The starting design was a nanobody against an SCP2 domain-containing protein from a Gammaproteobacteria bacterium. All structures and binding effects described here come from computation, not experiment.

Target sequence: MSASERKVAFASPEWVEIATEALEKLVAEHGEEGTAYSVCEAFVDGPAEFADEDGFAAWHFYVDGKNVRVSTGRESNVDIWLQGTYELALSGARVVYTPELLAEWEKNPPKRPDDANMKVEGDVKTLPTYLSELHNILAVQTA

Starting nanobody: EVQLVESGGGVVQPGGSLRLSCVASRIDVINSAIAWYRQTPGNQRDWLATILGLFPRLYADSVKGRFTVSRDNAKNTVYLQMNSLRPEDTALYYCRDYYTDYWGQGTLVTVSS

This is the structural model for those sequences.
């Protein structure tokens, strides 16, 4: 782990740098001309070190073809807004999801998340399928 | 109490597309881990795709690039979009909620020329 992977705080500026690199690679490989989308992920009660004045740890990105632009912070002028409580989101953000883990879930069901701050705005069906790859890439480096 | 009802199965030619629906009641799909499985006679159920809360959509290697899982929160529905269908995709398709371990009744997909 330490030789090949380091871990950084979830949704911190350093984490967003790692997420930017991963997203750029996915978009370079899979991005399509004429396709554009934007996403903001915002987490309530983020660590004071990098949360904004309302307590959000957040990042957002725009993809246009193979071009990617990423920033820290909240942005409401996006196609998709994804919101949750930082600590609850973190518990999932660290997890590498594999068929083996899902088989473990059959023996030891995960706790149902009860997140009153959960919010999804926009039509998530419009997001490209390759974005589903982003989670596991980031999870191995998330603390 | 929890119910999951699959629909959208049918007969399609190889190379065709089909969209399956999984309508949930008594749970909110946004707060659930909903998965799609398929089964042929005499075999175990094969995991295909899972959609988790705010986070990722996961796919078995056998369906990556052809199948897409998605969610419509207003309709409390999870979808499986199946493209480039092959005869070996013929199966009974189920959705499942991991937290309650409730399974739907299944919807049959037949891919034949």
């Amino acid at each position: 782990m330490s030789a090949s992977e380091r871990k950084v705080a979830f949704a911190s500026p350093e984490w967003v740098e790692i997420a930017t690199e991963a997203l750029e690679k996915l978009v370079a490989e899979h991005g399509e001309e004429g396709t554009a989308y934007s996403v903001c992920e915002a987490f309530v009660d983020g660590p004071a070190e990098f949360a904004d004045e309302d307590g959000f740890a957040a990042w957002h990105f725009y993809v246009d073809g193979k071009n990617v632009r990423v920033s820290t912070g909240r942005e409401s002028n996006v196609d998709i807004w994804l919101q949750g409580t930082y600590e609850l989101a973190l518990s999932g953000a660290r997890v590498v999801y594999t068929p083996e883990l899902l088989a473990e879930w059959e023996k030891n069901p995960p706790k149902r998340p009860d997140d009153a701050n959960m919010k999804v705005e926009g039509d998530v069906k419009t997001l490209p399928t390759y974005l589903s790859e982003l989670h596991n890439i980031l999870a191995v480096q998330t603390a | 109490e929890v119910q999951l009802v699959e629909s959208g199965g049918g007969v399609v030619q190889p190379g065709g597309s089909l969209r399956l629906s999984c309508v949930a009641s008594r749970i909110d799909v946004i707060n659930s881990a909903i998965a799609w499985y398929r089964q042929t006679p005499g075999n175990q159920r094969d995991w295909l795709a899972t959609i988790l809360g705010l986070f990722p959509r996961l796919y078995a290697d056998s369906v990556k690039g052809r199948f897409t899982v998605s969610r419509d929160n207003a309709k409390n529905t999870v979808y499986l979009q199946m493209n480039s269908l092959r005869p070996e995709d013929t199966a009974l398709y189920y959705c499942r909620d991991y937290y309650t371990d409730y399974w739907g009744q299944g919807t049959l997909v037949t891919v034949s020329s």

Numbering runs sequentially along each chain, without an antibody scheme. CDR2 lay against a largely hydrophobic surface that included the target's L82, Y97, L102 and W105. CDR3 reached the target's helix at L102 to E106 and the following loop, where R112 met both CDR3 and CDR1. The framework joined in, with W47 against the target's P99 and L102, and D72 salt-bridged to its K125.

## Variant 1: N31→G

Predicted binding was stronger with N31→G. This CDR1 asparagine had only grazed the target's R112, P113 and M118, and glycine kept just a faint contact with R112. The contacts don't explain the gain, though glycine may have let the loop settle more easily. G31 entered the parent sequence.

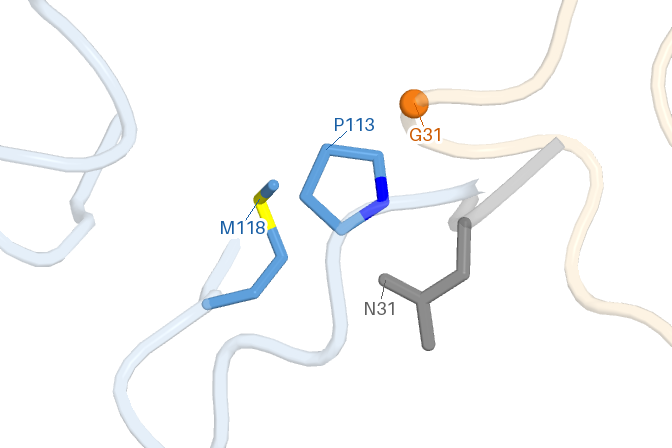
N31→G near the target's P113 and M118, with the old side chain gray, the new one orange and target residues blue. These views use one predicted model apiece and draw its polar contacts as dashes; a bond that most other predictions lack is treated as absent in the text.

## Variant 2: D97→W, Y98→V

D97→W with Y98→V was strongly disfavored by the calculation. In CDR3, D97 had formed a salt bridge with the target's R112, and Y98 had rested on its L102 and W105. The variant could not be placed reliably. Losing the charge, shortening the hydrophobic contact, or both could be responsible.

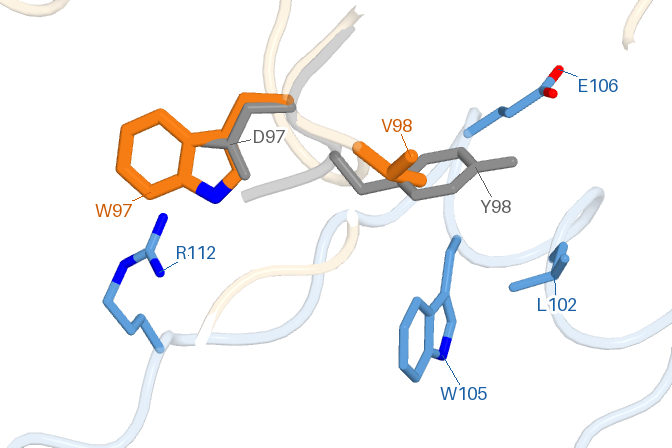
D97→W and Y98→V laid onto the parent's pose, with the target's L102, W105, E106 and R112.

## Variant 3: L58→M

L58→M made the nanobody far less likely to bind, by the model. The CDR2 leucine had nestled against the target's Y97, T98 and L102, whereas methionine gave no dependable complex. Both are hydrophobic, so this spot probably depended on leucine's compact, branched shape.

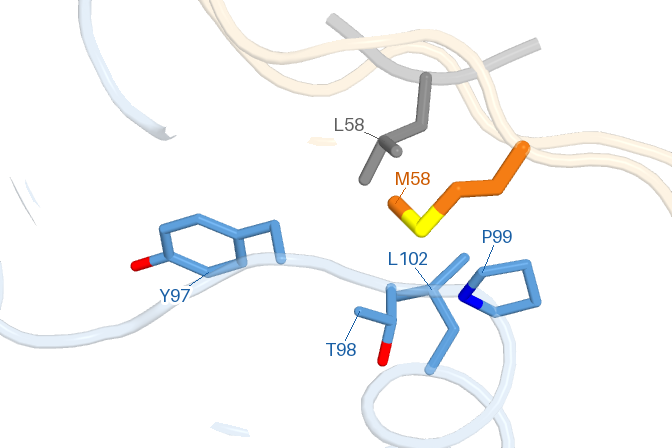
L58→M beside the target's Y97, T98, P99 and L102.

## Variant 4: L52→N, D97→R

The predicted effect of L52→N plus D97→R was strongly negative, and the binding mode became uncertain. Asparagine put a polar amide where CDR2's L52 had touched the target's Y97 and W105 rings. Arginine put a positive charge where the aspartate had paired with the target's R112. Either mismatch might have been enough.

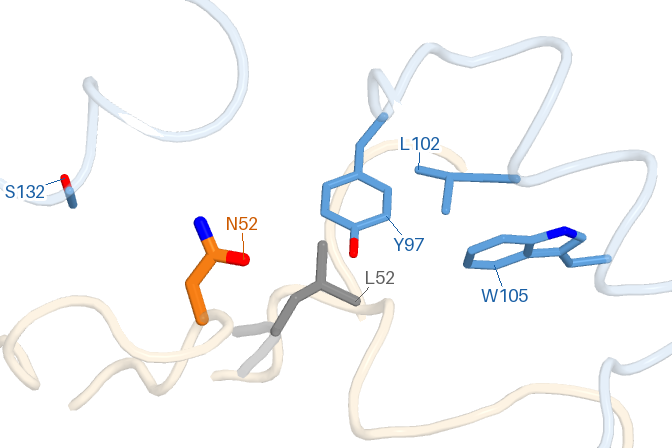
L52→N with the target's Y97, L102, W105 and S132.

## Variant 5: L52→F, L54→F

With L52→F and L54→F, predicted binding was much weaker. These CDR2 leucines had contacted the target's Y97 and W105, and its strand residue L82, respectively. Phenylalanine preserved their hydrophobicity, yet no convincing arrangement emerged, suggesting that at least one ring was too bulky.

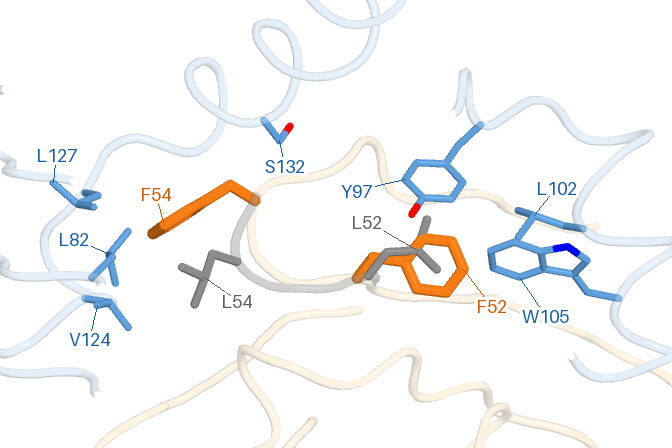
L52→F and L54→F among the target's L82, Y97, L102, W105, V124 and L127.

## Variant 6: F55→M

The calculation disfavored F55→M. The CDR2 phenylalanine had sat among the target's L82, L127 and L131, while methionine lay against its Y97 and H135 instead. The binder's P56 traded the target's Y97 for S132, and R57 lost its contact with S132. An aromatic ring apparently filled the leucine-lined site better than a flexible chain could.

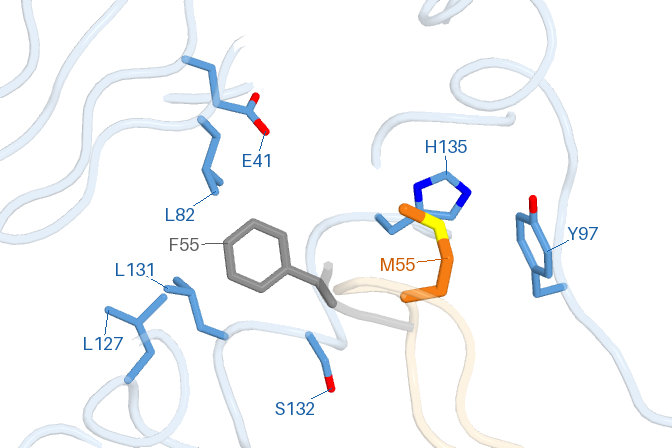
F55→M with the target's E41, L82, Y97, L127, L131, S132 and H135.

## Variant 7: L54→Y

L54→Y had a large negative predicted effect. The leucine's contact with the target's L82 gave way to a complex the model could not resolve with confidence. This mutation came alone, so it suggests that a large ring with a polar hydroxyl fits poorly here, consistent with variant 5.

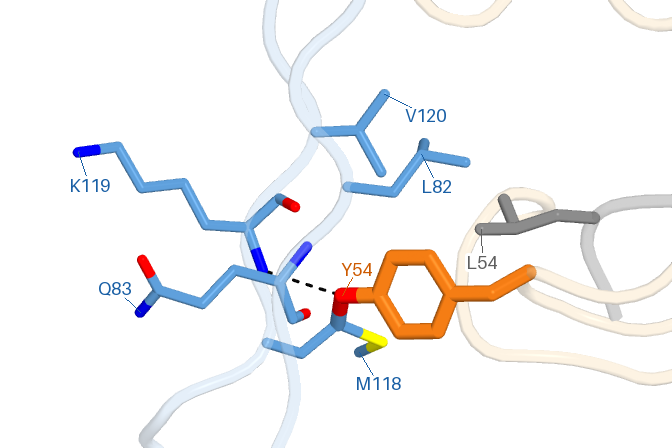
L54→Y near the target's L82, Q83, M118, K119 and V120.

## Variant 8: Y98→N, Y99→W

Together, Y98→N and Y99→W left binding far less likely, by the model, with no trustworthy placement. Asparagine offered little hydrophobic surface to the target's L102 and W105, which Y98 had covered. Tryptophan enlarged the ring that had lain along the target's P110, K111 and R112. Their separate costs remained unknown.

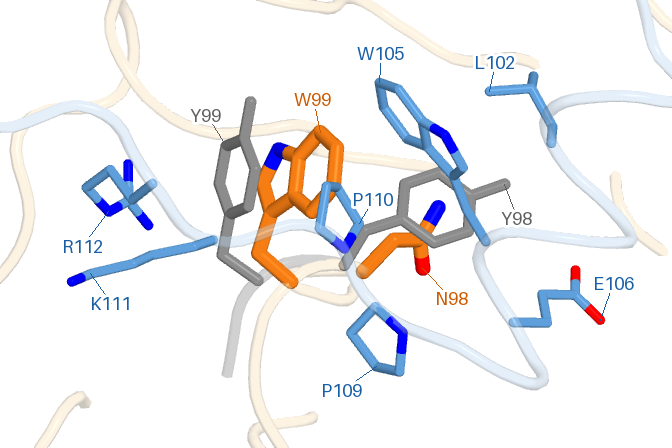
Y98→N and Y99→W laid onto the parent's pose, with the target's L102, W105, E106 and P109 to R112.

## Variant 9: S32→Q, D97→Y, Y99→F

The combination of S32→Q, D97→Y and Y99→F was heavily disfavored by the calculation. All three original residues had met the target's R112: S32 through a hydrogen bond, D97 through a salt bridge and Y99 through side-chain packing. Altering them at once plausibly dismantled the arginine's niche, and the model found no reliable fit.

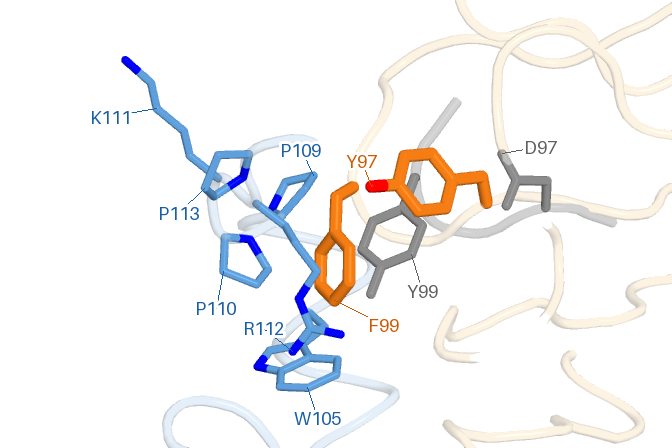
D97→Y and Y99→F beside the target's W105 and P109 to P113.

## Variant 10: L52→Y

Predicted binding was far weaker after L52→Y alone. Leucine had fitted against the target's Y97 and W105, but tyrosine yielded no credible complex. Aromatic neighbors evidently did not guarantee that another ring would suit, perhaps because there was only room for a medium-sized side chain.

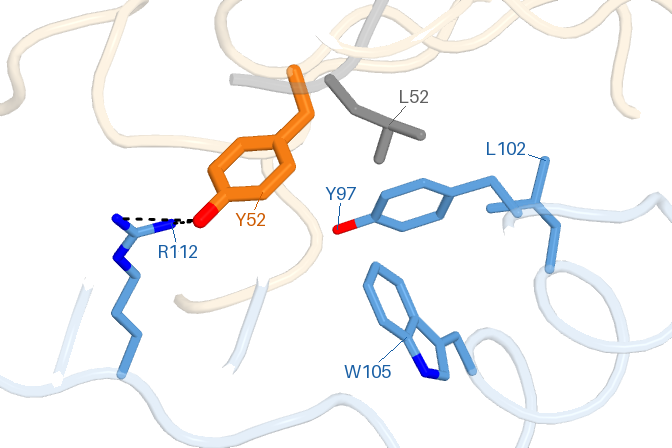
L52→Y with the target's Y97, L102, W105 and R112.

## Variant 11: G31→E, L52→A

For G31→E with L52→A, the predicted effect was sharply negative, and the nanobody's position was left in doubt. Glutamate added bulk and charge where glycine had merely brushed the target's R112. Alanine removed most of the side chain that had reached the target's Y97 and W105. A gap there is a plausible cause, but glutamate may have contributed.

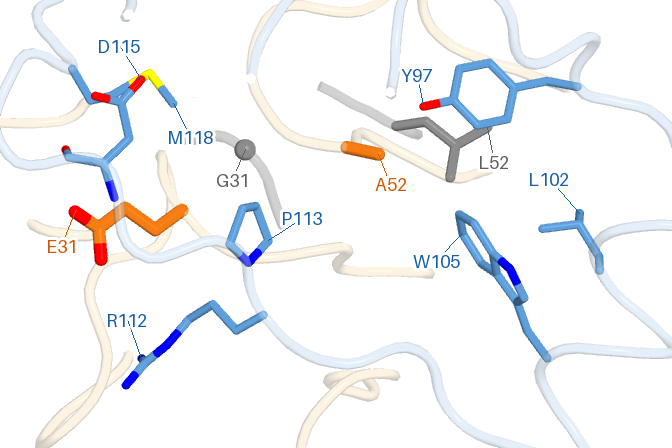
G31→E and L52→A with the target's Y97, L102, W105, R112, P113, D115 and M118.

## Variant 12: I27→Q, L58→Y, Y98→L

A variant carrying I27→Q, L58→Y and Y98→L was much less likely to bind, by the model, and had no well-defined placement. CDR1's I27 had only skimmed the target's R112. The other mutations changed firmer contacts, L58 with the target's Y97, T98 and L102, and Y98 with its L102 and W105. Variant 3 makes position 58 a suspect, without clearing the others.

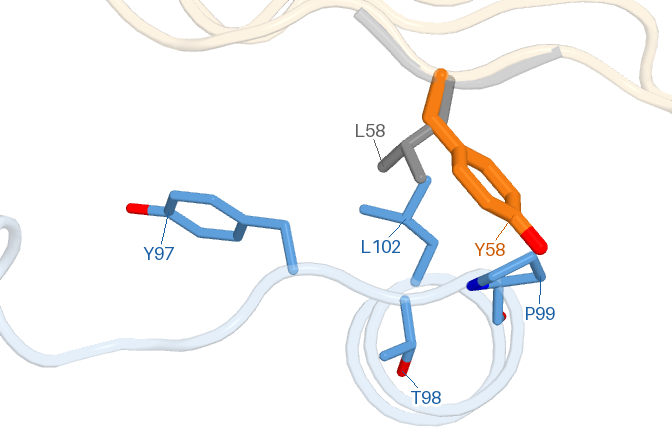
L58→Y laid onto the parent's pose, with the target's Y97, T98, P99 and L102.

## Variant 13: I27→N, S32→V, Y98→E

The calculation strongly disfavored I27→N, S32→V and Y98→E together, and produced no dependable binding mode. I27 had contributed little contact, but valine removed the hydroxyl that S32 had offered the target's R112. Glutamate brought a negative charge to the target's hydrophobic L102 and W105, close to its acidic E106. That looks unfavorable, although it was not tested alone.

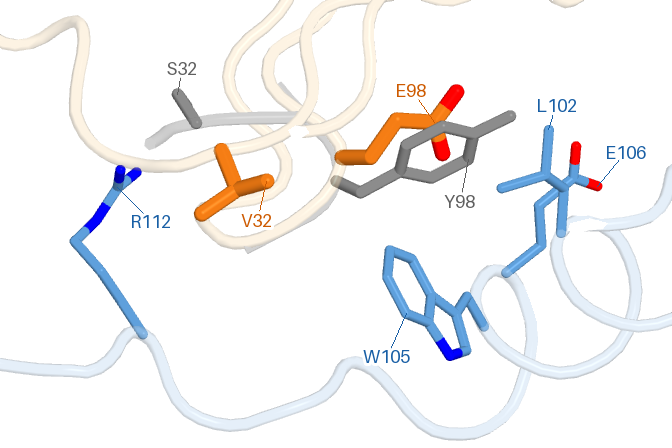
S32→V and Y98→E laid onto the parent's pose, with the target's L102, W105, E106 and R112.

## Variant 14: L52→I, F55→Y, P56→V

L52→I, F55→Y and P56→V gave much stronger predicted binding. Y55 kept a ring against the target's L131, reached L134 and formed a hydrogen bond with the strand residue E41. I52 retained the target's Y97 but lost W105, while V56 preserved proline's contacts with Y97 and H135.

Elsewhere, the binder's I30 reached the target's L82 and N73 reached V120, while S32 lost its hydrogen bond to R112. Giving the glutamate a polar partner beside a hydrophobic site is an attractive explanation, but no mutation was isolated. All three joined the parent sequence.

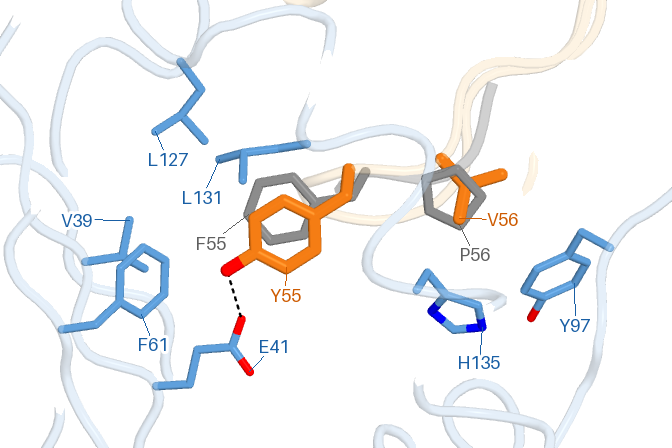
F55→Y and P56→V with the target's V39, E41, F61, Y97, L127, L131 and H135.

## Variant 15: G31→N, Y98→M

The predicted effect of G31→N with Y98→M was positive. Glycine had made only glancing contacts, whereas the restored asparagine lay against the target's A116 and M118 and hydrogen-bonded to their backbone. M98 kept the target's W105 and added E106, giving up tyrosine's contacts with L102 and P110. The binder's S32 regained its hydrogen bond to the target's R112, I27 settled against that arginine, and L54 reached the target's V124.

Since removing N31 had helped in variant 1, its value may depend on the surrounding residues, though Y98→M could also account for the gain. Both mutations were kept.

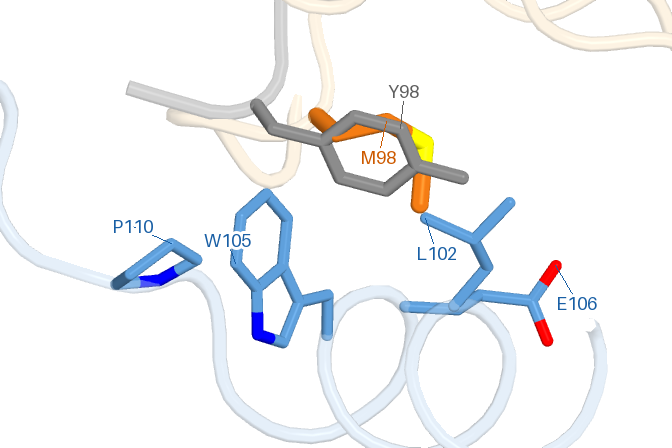
Y98→M with the target's L102, W105, E106 and P110.

## The resulting design

Variant 15 was the best design overall, with a confidently modelled interface and much stronger predicted binding than the start. Its net mutations were L52→I, F55→Y, P56→V and Y98→M.

Final nanobody: EVQLVESGGGVVQPGGSLRLSCVASRIDVINSAIAWYRQTPGNQRDWLATIIGLYVRLYADSVKGRFTVSRDNAKNTVYLQMNSLRPEDTALYYCRDMYTDYWGQGTLVTVSS

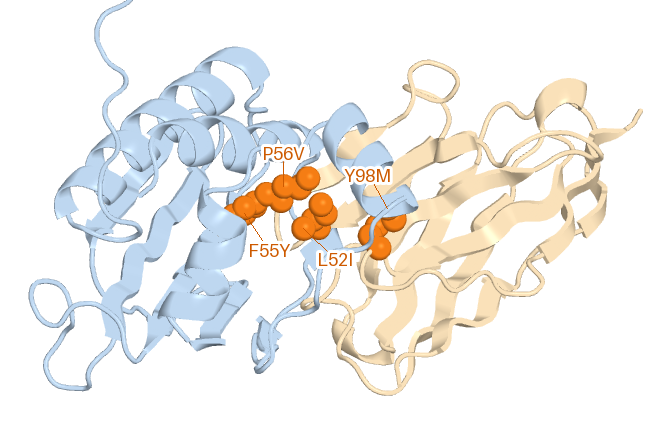
The final complex, with the target pale blue, the binder pale orange and side chains that differ from the start as orange spheres.

## What this target wants

The predictions favored a closely fitted, hydrophobic CDR2. That meant leucine or isoleucine at 52 against the target's Y97, leucine at 54 against its L82, and leucine at 58 against its Y97, T98 and L102. Position 55 suited an aromatic ring, and the best designs used tyrosine to reach the target's E41, with valine at 56 beside its H135.

Around the target's R112, the favored designs kept S32, the acidic D97 and the aromatic Y99, although these were only mutated in combinations. Position 98 accommodated tyrosine or methionine against the target's W105. Position 31 took glycine or, in the final setting, asparagine bonded to the target's backbone.

The clearest things to avoid, by the model, were tyrosine at 52 or 54 and methionine at 55 or 58, each disfavored alone. Combined mutations also cautioned against removing the charge at 97 or putting small or polar residues at 52 and 98. Across this surface, side-chain shape appeared to matter as much as hydrophobicity.